# Designing a minibinder for adenosylcobinamide kinase

The target is adenosylcobinamide kinase from Thermotogales, possibly just one domain of it: MITLITGGMKCGKSSFALKYILSKNYKNRAFLATAVPFDEDMRRKIEKHRIERGNLFETFEEPLNIAGTLKKIDENYEVILFECLTTYLGNLYYYNVDVEKYVSDFVGVISSMKSDIVIVTNEVGWSIVPENNLARKYAETLGKINSKIASFSDRVYVVISGISVRIK

The starting minibinder is: HMTPLEREQAFFRLAQRYADEMQAVDILGGDADLTAEEIDAKLIRDMRALGFSDDEIQFVIRVFS

The two are predicted to dock like this:
């Protein structure tokens, strides 16, 4: 099952994604973070905090090879939380890789995998976008990716002001 | 002068750092090293120092928070 969760800035979509998964009877859960390690002290605090509060997810950090990582952990977890398309696309630009190839590989994997996946993204279609090429290029690309994934997702949620609405 | 590629890479490096710091505030609350206000101020300072416009800075805040 493929679930896409979208929303605007500070709308509560990560909190909703977590609550959504924890409300199910999954026996094991993976968290696939697209984080780039900028501050290892901060990351250690986050990991320690999660362990102290009960280790509800097995965490995997992967900034680039998302398709490969999903193939490795597919079937080993009943659900995978992927956070998030926003930072994943940012990583693709930061590392100057073939964006279209990476996205195509990602779409291919999630379309065929056995585990449930919950994908968090940002809604860019309602926002004012600066006229500069950088922000426009990013927003248009993310919008196309979101639309593509939504088209074959089983469920799509929009989070608005902390309230979720199922739109597919 | 940054090349267009270097400028793009700097933009997304700062956007990713900002996203990570804001996620840490959401998870850690009062245990976080920085407040949301301090994270915003740091982003604004660092992006201005690299010559990004206020519109570009606000885009990062809106999309990567």
């Amino acid at each position: 099952m493929i679930t896409l969760i979208t929303g605007g800035m500070k709308c509560g979509k990560s909190s909703f994604a977590l609550k959504y998964i924890l409300s199910k009877n999954y026996k094991n859960r993976a968290f696939l973070a697209t984080a780039v390690p900028f501050d290892e002290d901060m990351r250690r605090k986050i990991e320690k905090h999660r362990i102290e509060r009960g280790n509800l997810f097995e965490t995997f950090e992967e900034p680039l090879n998302i398709a490969g990582t999903l193939k490795k952990i597919d079937e080993n977890y009943e659900v995978i939380l992927f956070e998030c398309l926003t930072t994943y696309l940012g990583n693709l630009y930061y590392y100057n890789v073939d964006v279209e190839k990476y996205v195509s590989d990602f779409v291919g994997v999630i379309s065929s995998m056995k585990s449930d996946i919950v994908i968090v993204t940002n809604e860019v279609g309602w926002s004012i976008v600066p006229e500069n090429n950088l922000a426009r290029k990013y927003a248009e690309t993310l919008g196309k990716i979101n639309s593509k994934i939504a088209s074959f997702s089983d469920r799509v949620y929009v989070v608005i002001s902390g309230i979720s609405v199922r739109i597919k | 002068h940054m090349t267009p590629l270097e400028r793009e890479q700097a933009f997304f490096r700062l956007a990713q750092r900002y996203a990570d710091e804001m996620q840490a505030v959401d998870i850690l609350g009062g245990d976080a090293d920085l407040t949301a206000e301090e994270i915003d101020a740091k982003l604004i300072r660092d992006m201005r120092a690299l010559g990004f416009s206020d519109d570009e800075i606000q885009f990062v805040i809106r999309v990567f928070s």

Every structure and binding outcome here is a computed prediction, with no affinity measurement behind it.

## Helix 1 and the C-terminal end

Step 1 puts Phe12Thr + Asp31Trp into the binder. Phe12 lies in helix 1 against the target's Gly90, Tyr93, Tyr94, Leu134 and Tyr138, while Asp31, in a loop, only grazes target Lys45. The variant's predicted grip is far looser than before. Thr12 reaches only target Tyr94, and Trp31 finds target His49. Pulling a large ring out of a hydrophobic patch is the likely cost, though the pairing prevents firm blame.

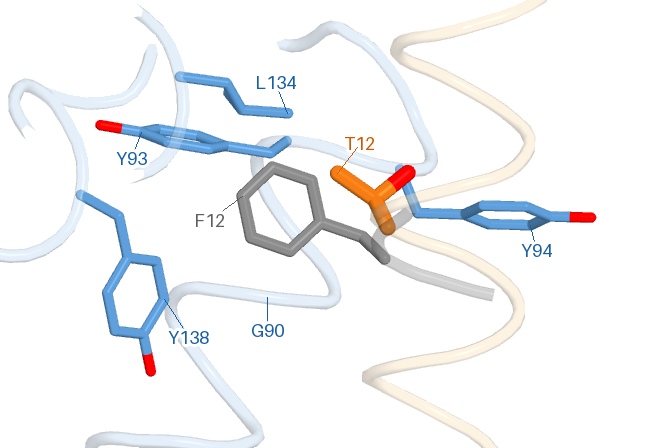
Phe12Thr beside target Gly90, Tyr93, Tyr94, Leu134 and Tyr138, with the old side chain gray, the new one orange and target residues blue. Only one of the repeated predictions is pictured each time, with dashes for its possible hydrogen bonds; some don't hold up in repeat predictions, and the text doesn't count them.

Step 2 is Ile27Leu + Ser65Ile. Ile27, in helix 1, touches target Ile46 and His49, and the terminal Ser65 touches target Lys10. Following these substitutions, the binder is expected to bind less tightly. Leu27 loses the His49 contact, and Ile65 adds target Met9. Leucine's different branching may fit less well, but either substitution could be responsible.

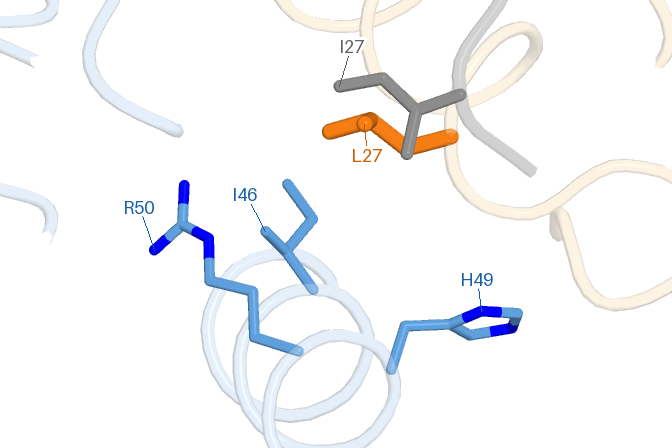
Ile27Leu with target Ile46, His49 and Arg50.

Step 3 tries Gln9Glu + Arg13Pro in helix 1. Both original residues rest on target Tyr94, and Gln9 also hydrogen-bonds to its backbone. This variant is predicted to bind more weakly than the best design so far, still the starting one. The binder shifts, Glu9 loses the hydrogen bond, and Pro13 touches target Phe38 and Tyr94. Glutamate lacks glutamine's amide donor and proline strains helices, so both are plausible culprits.

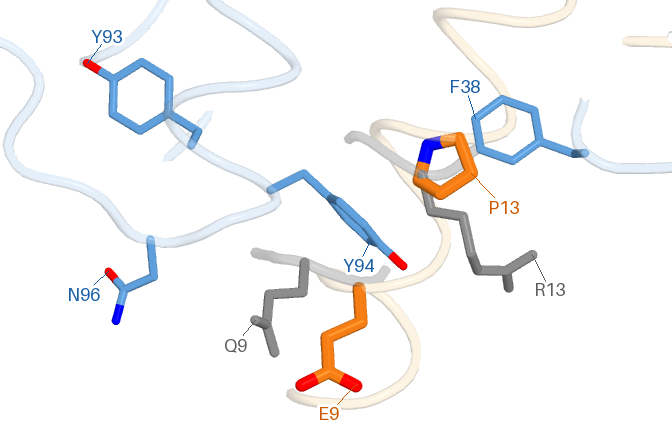
Gln9Glu + Arg13Pro with target Phe38, Tyr93, Tyr94 and Asn96.

Step 4 moves to helix 3 with Phe59Tyr + Arg62Lys. Phe59 sits against target Pro130, Ala135, Tyr138 and Ala139. Arg62 touches target Ser127 and hydrogen-bonds to the backbone of target Ile128. Against the best design so far, the variant loses on predicted affinity. Tyr59 gives up Ala139, and Lys62 trades arginine's contacts for target Met9. The hydroxyl may suit this nonpolar site poorly, or the lost hydrogen bond may matter.

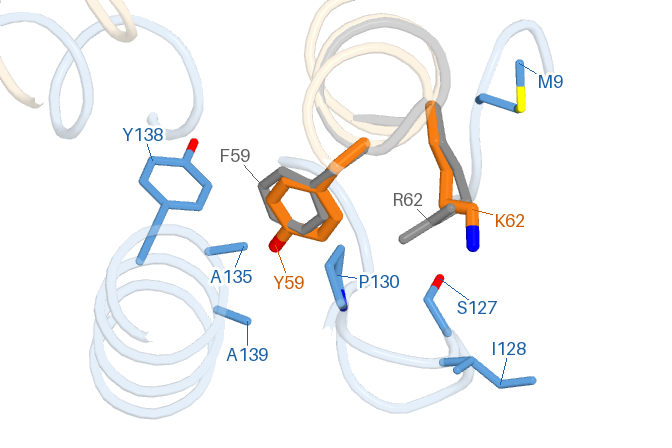
Phe59Tyr + Arg62Lys with target Met9, Ser127, Ile128, Pro130, Ala135, Tyr138 and Ala139.

Step 5 is Gln9Leu alone, replacing the amide that bonds to the target's Tyr94 backbone. The binder bearing it is predicted to underperform the best design so far. Leu9 still touches Tyr94 but cannot make that bond, and binder Leu5 and Glu8 lose target Asn96 and Tyr93, respectively. Together with step 3, this suggests position 9 needs a hydrogen-bond donor.

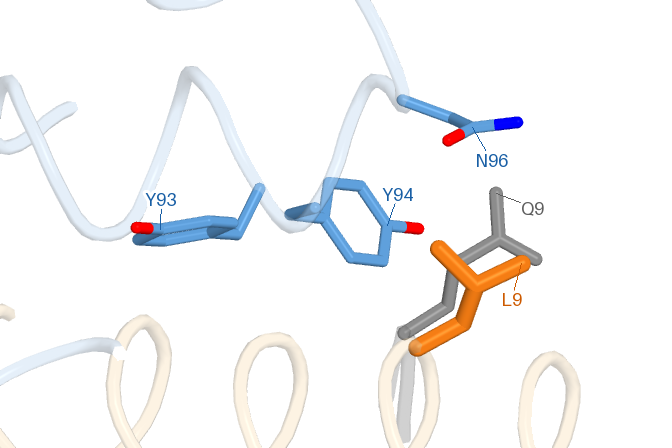
Gln9Leu with target Tyr93, Tyr94 and Asn96.

## Along the face of helix 1

Step 6 combines Arg13Met + Leu28Arg. Arg13 rests on target Tyr94, and Leu28, at the far end of the helix, on target Lys45, Ile46 and His49. The modelled grip is tighter than before, so both substitutions are carried forward.

The binder settles into a shifted pose. Met13 touches target Phe38 as well as Tyr94, and Arg28 forms a salt bridge with target Glu52, despite lying near the target's positive Lys48. Binder Glu21 also pairs with target Lys45. A flexible nonpolar chain between aromatic rings makes sense, as does the new charge pairing, but their contributions cannot be separated.

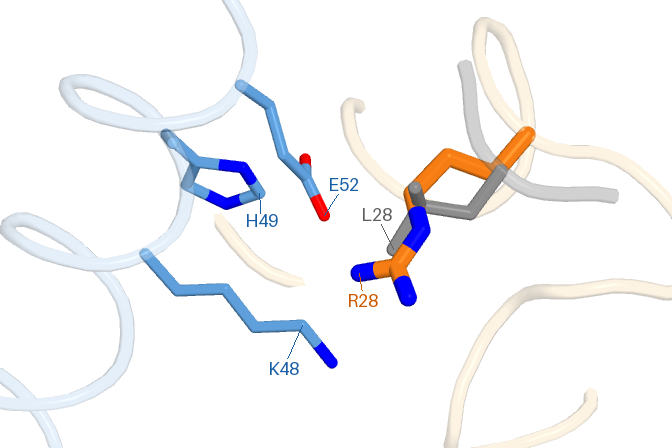
Leu28Arg with target Lys48, His49 and Glu52, the old binder laid onto the new pose.

Step 7 is Glu8Val + Ala24Lys. In this pose Glu8 touches target Leu134, and Ala24 just brushes target His49. With these substitutions, the binder is predicted to bind much less tightly. Yet Val8 adds target Tyr93 and Lys24 hydrogen-bonds to His49, so the contacts do not explain the drop. Valine's low helix propensity could contribute, as could the added positive charge near the target's lysines.

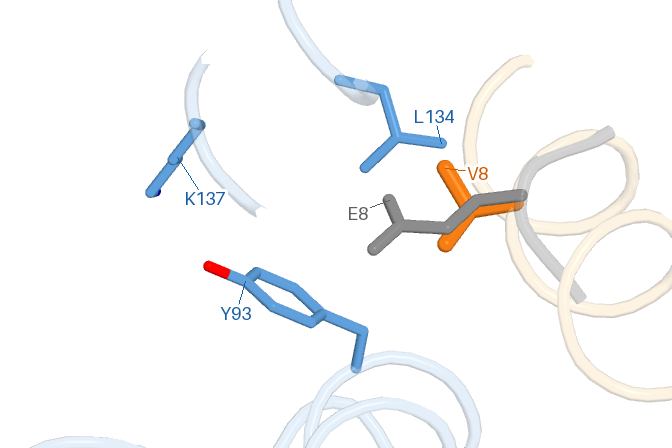
Glu8Val with target Tyr93, Leu134 and Lys137.

Step 8 shortens a side chain with Gln16Asn. Gln16 lies along target Ala35, Val36 and Phe38, hydrogen-bonding to the Val36 backbone. The variant is expected to show stronger binding and becomes the best design so far. Asn16 switches to another part of the target, touching Thr87 and Gly90 and hydrogen-bonding to Asn91 and the Thr87 backbone. The shorter amide seems to have the right reach for these polar groups.

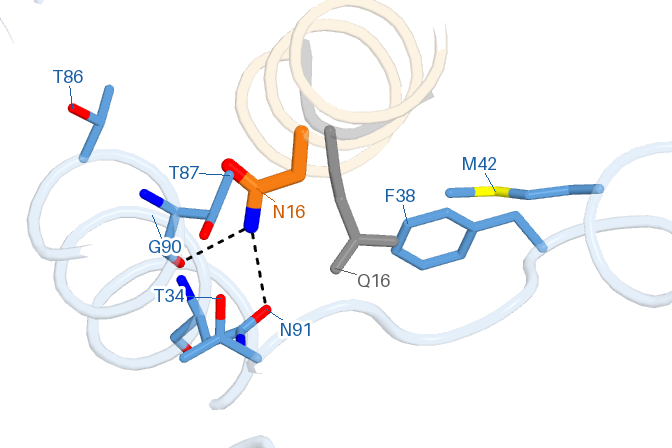
Gln16Asn with target Thr34, Phe38, Met42, Thr86, Thr87, Gly90 and Asn91.

Step 9 tries Asp20Tyr one turn along, where Asp20 touches target Ala35 and Met42. Against the best design so far, it loses on computed affinity. Tyr20 sits against target Ala35 and Pro37, while binder Asn16 leaves target Thr87 and Gly90 for the Val36 backbone. The bulky ring probably disturbs the arrangement gained in step 8.

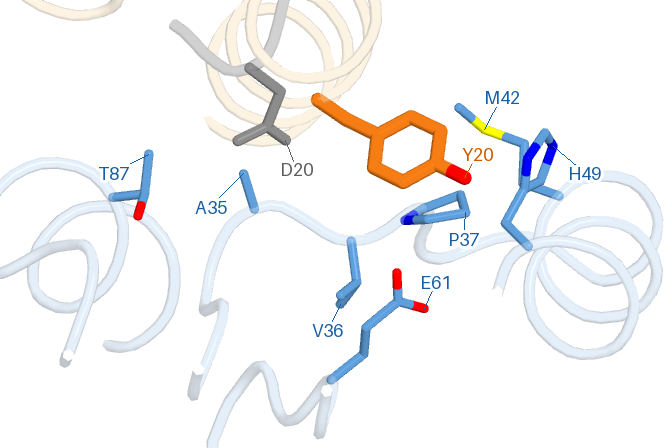
Asp20Tyr with target Ala35, Val36, Pro37, Met42, His49, Glu61 and Thr87.

## The target's Pro130 loop and the edges of helix 1

Step 10 is Asp55Glu in helix 3, where Asp55 touches target Pro130. The binder bearing it is predicted to perform like the best design so far, and the substitution is not kept. Glu55 makes the same contact with the same charge, so length apparently matters little here.

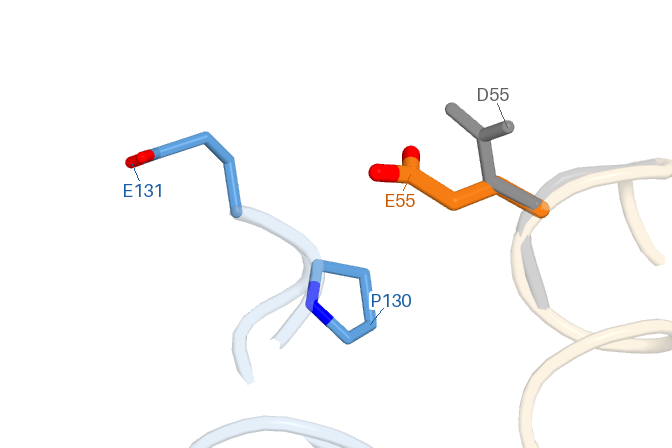
Asp55Glu with target Pro130 and Glu131.

Step 11 pairs Leu5Ser + Ala24Ser. Leu5 touches target Asn96, and Ala24 is at the fringe of target His49. The predicted grip is no tighter or looser than before, and neither substitution is adopted. Ser5 has no lasting target contact, while Ser24 hydrogen-bonds to His49. Either both changes are minor or they cancel.

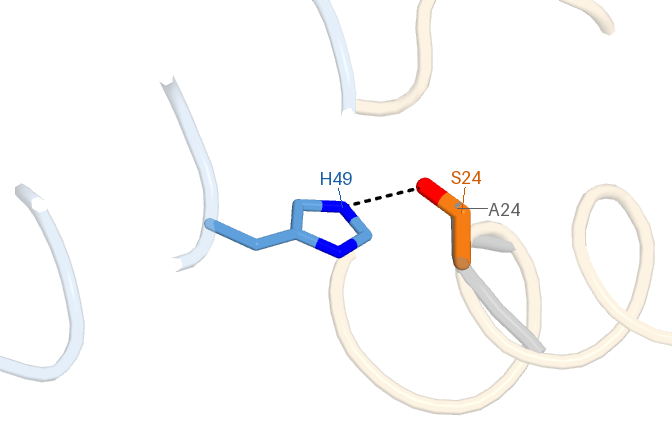
Ala24Ser with target His49.

Step 12 combines Asp20Tyr + Asp55Glu, replacing the aspartate by target Ala35 and Met42 and the one by target Pro130. Following these substitutions, the binder is expected to bind less tightly. Glu55 keeps Pro130, and Tyr20 spreads over target Ala35, Pro37, Met42 and Ile46, but binder Asn16 again leaves target Thr87 and Gly90. Steps 9 and 10 point to the tyrosine, whose extra contacts apparently cannot make up for displacing Asn16.

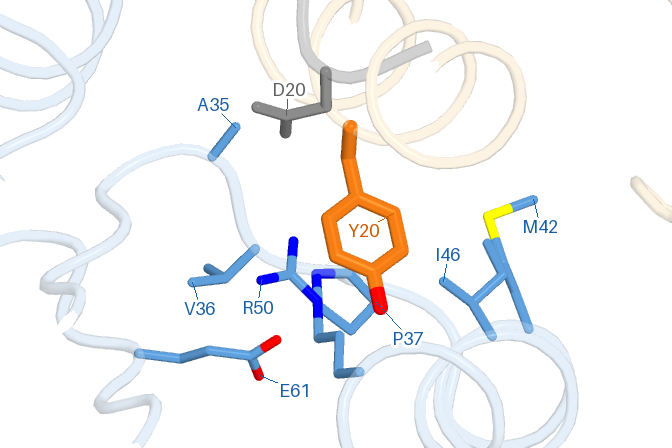
Asp20Tyr with target Ala35, Val36, Pro37, Met42, Ile46, Arg50 and Glu61.

## Around the target's Lys45

Step 13 is Glu21Asp. In the best design so far, this helix 1 glutamate only skims target Lys45. The variant is expected to bind on par with that design, so Glu21 stays. Asp21 forms a salt bridge with Lys45, while binder Arg28 loses contact with target Lys48. The charge is conserved, and a surface salt bridge may add little when water competes for both partners.

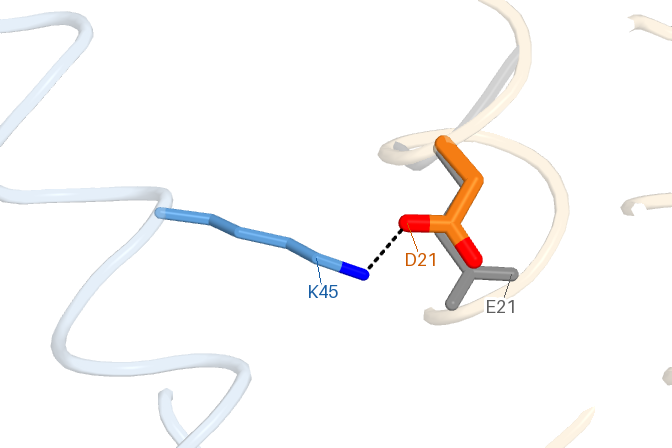
Glu21Asp with target Lys45.

Step 14 tries Asn16Tyr + Glu21Gln, replacing the amide bonded to target Thr87 and Asn91 and the acid near target Lys45. Against the best design so far, the variant loses on predicted affinity. Tyr16 stretches along target Thr34 to Pro37, bonding to the backbone there. It still touches Thr87 but loses asparagine's hydrogen bonds, and Gln21 has no consistent partner. Losing those bonds or the negative charge could each account for this.

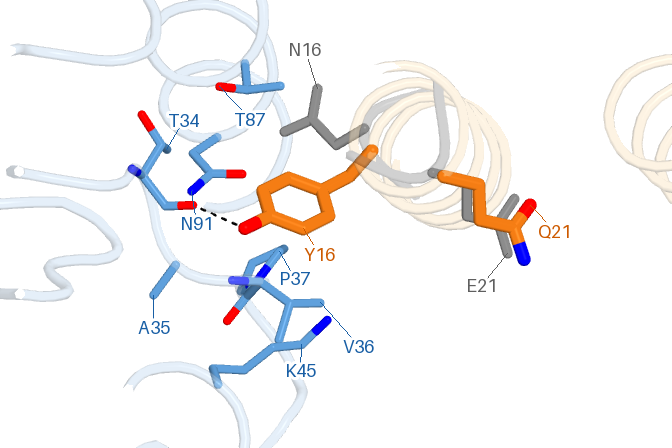
Asn16Tyr + Glu21Gln with target Thr34, Ala35, Val36, Pro37, Lys45, Thr87 and Asn91.

Step 15 is Glu21Met, changing only that acid near target Lys45. The binder bearing it is predicted to underperform the best design so far. Met21 leans on target Met42, while binder Asp26 loses its bond to the target's Lys13 backbone and binder Ile27 loses target Leu18. With aspartate tolerated and both variants carrying a neutral residue faring worse, negative charge at position 21 probably helps position the helix.

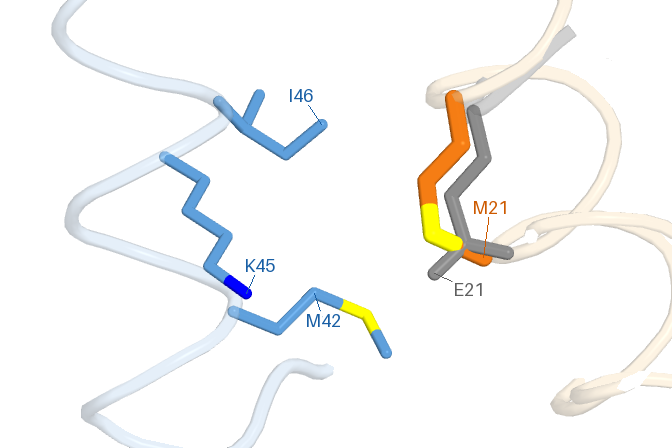
Glu21Met with target Met42, Lys45 and Ile46.

Step 16 makes Leu34Lys in the loop after helix 1, where Leu34 has only glancing contact with target Lys45. The modelled grip is about the same as before, and the substitution is not kept. Lys34 brings a like charge near Lys45, but flexible side chains at the rim can probably accommodate that.

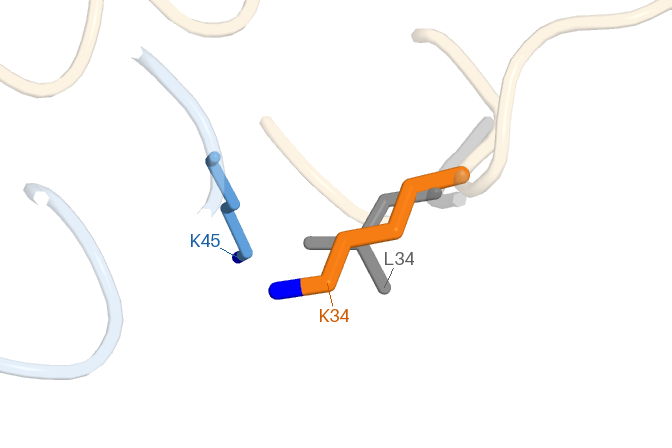
Leu34Lys with target Lys45.

## Around the target's Tyr138

Step 17 is Phe64Ile in the binder's tail, where Phe64 rests against target Thr86 and Tyr138. Following it, the binder is predicted to bind far less tightly. Ile64 touches the same residues, but binder Val63 loses target Val124 and binder Ser65 loses a hydrogen bond to the target's Lys10 backbone. Hydrophobicity alone seems insufficient: the flat ring probably fills the site and sets the tail's path in a way that branched isoleucine cannot.

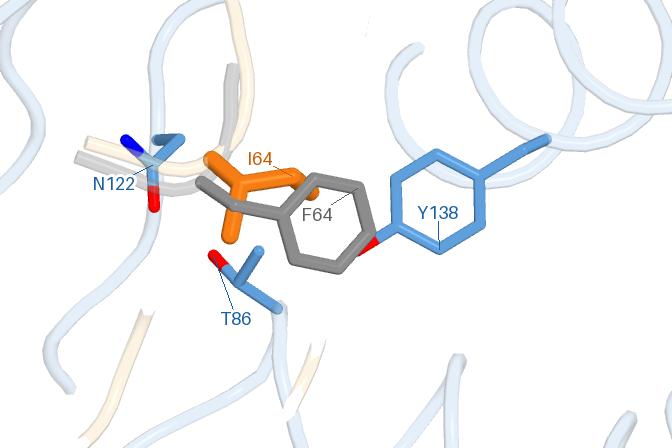
Phe64Ile with target Thr86, Asn122 and Tyr138.

Step 18 is Phe12Lys + Ile61Val. Phe12 now sits against target Gly90, Tyr93 and Tyr138, while Ile61, in helix 3, only grazes target Met9 and Lys10. The variant is predicted to show much weaker binding than the best design so far. Val61 remains marginal, and Lys12 leaves Gly90 and Tyr138 to hydrogen-bond with target Asn96 and the Tyr93 backbone. The pose shifts, and binder Gln9 loses target Tyr94. As in step 1, the missing ring is the likeliest cause, though neither step isolates it.

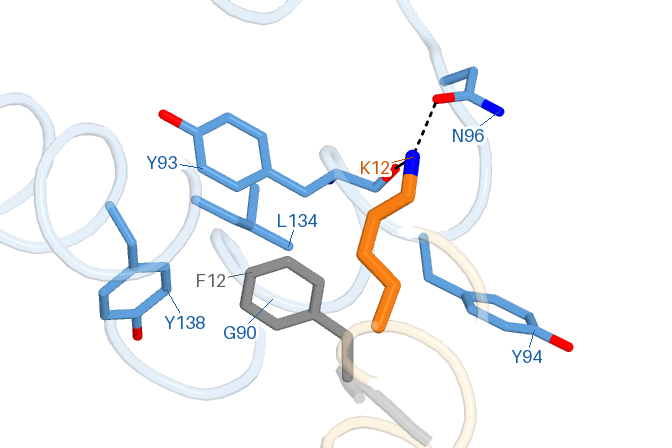
Phe12Lys with target Gly90, Tyr93, Tyr94, Asn96, Leu134 and Tyr138.

## The whole interface

The best design overall comes from step 8 and carries Arg13Met + Gln16Asn + Leu28Arg. It is predicted to bind far better than the starting design, with a confidently modelled interface.

Its sequence is: HMTPLEREQAFFMLANRYADEMQAVDIRGGDADLTAEEIDAKLIRDMRALGFSDDEIQFVIRVFS

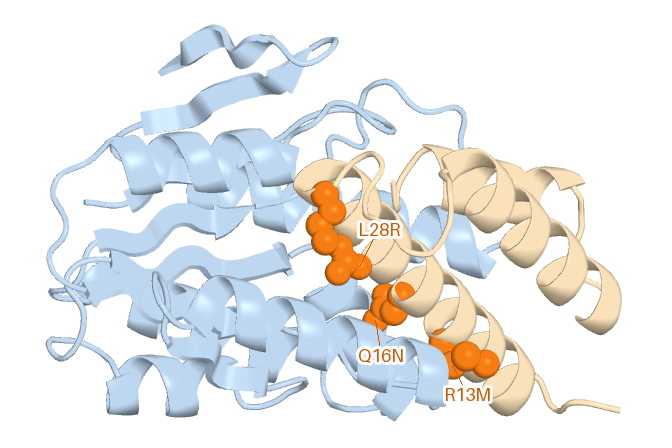
The final complex, with the target pale blue, the binder pale orange and the side chains that differ from the start as orange spheres.

The predictions favor a binder with aromatic rings gathered around the target's Tyr138. The clearest case is binder Phe64. Binder Phe12 also looks central, and binder Phe59 is worth keeping, although both were changed only alongside other residues.

Along helix 1, they favor well-placed amides: Gln9 for the target's Tyr94 backbone and Asn16 for target Thr87 and Asn91. The binder's Met13 and Arg28 help as a pair, offering a nonpolar chain to target Phe38 and Tyr94 and a positive charge to target Glu52. Position 21 does best with an acid near target Lys45, while positions 34 and 55 tolerate the substitutions tried.

They disfavor giving up the binder's rings at 12 or 64, the donor at 9 or the charge at 21, and crowding Asn16 with a bulky residue at 20. Extra contacts elsewhere appear to be poor compensation for disturbing these anchors.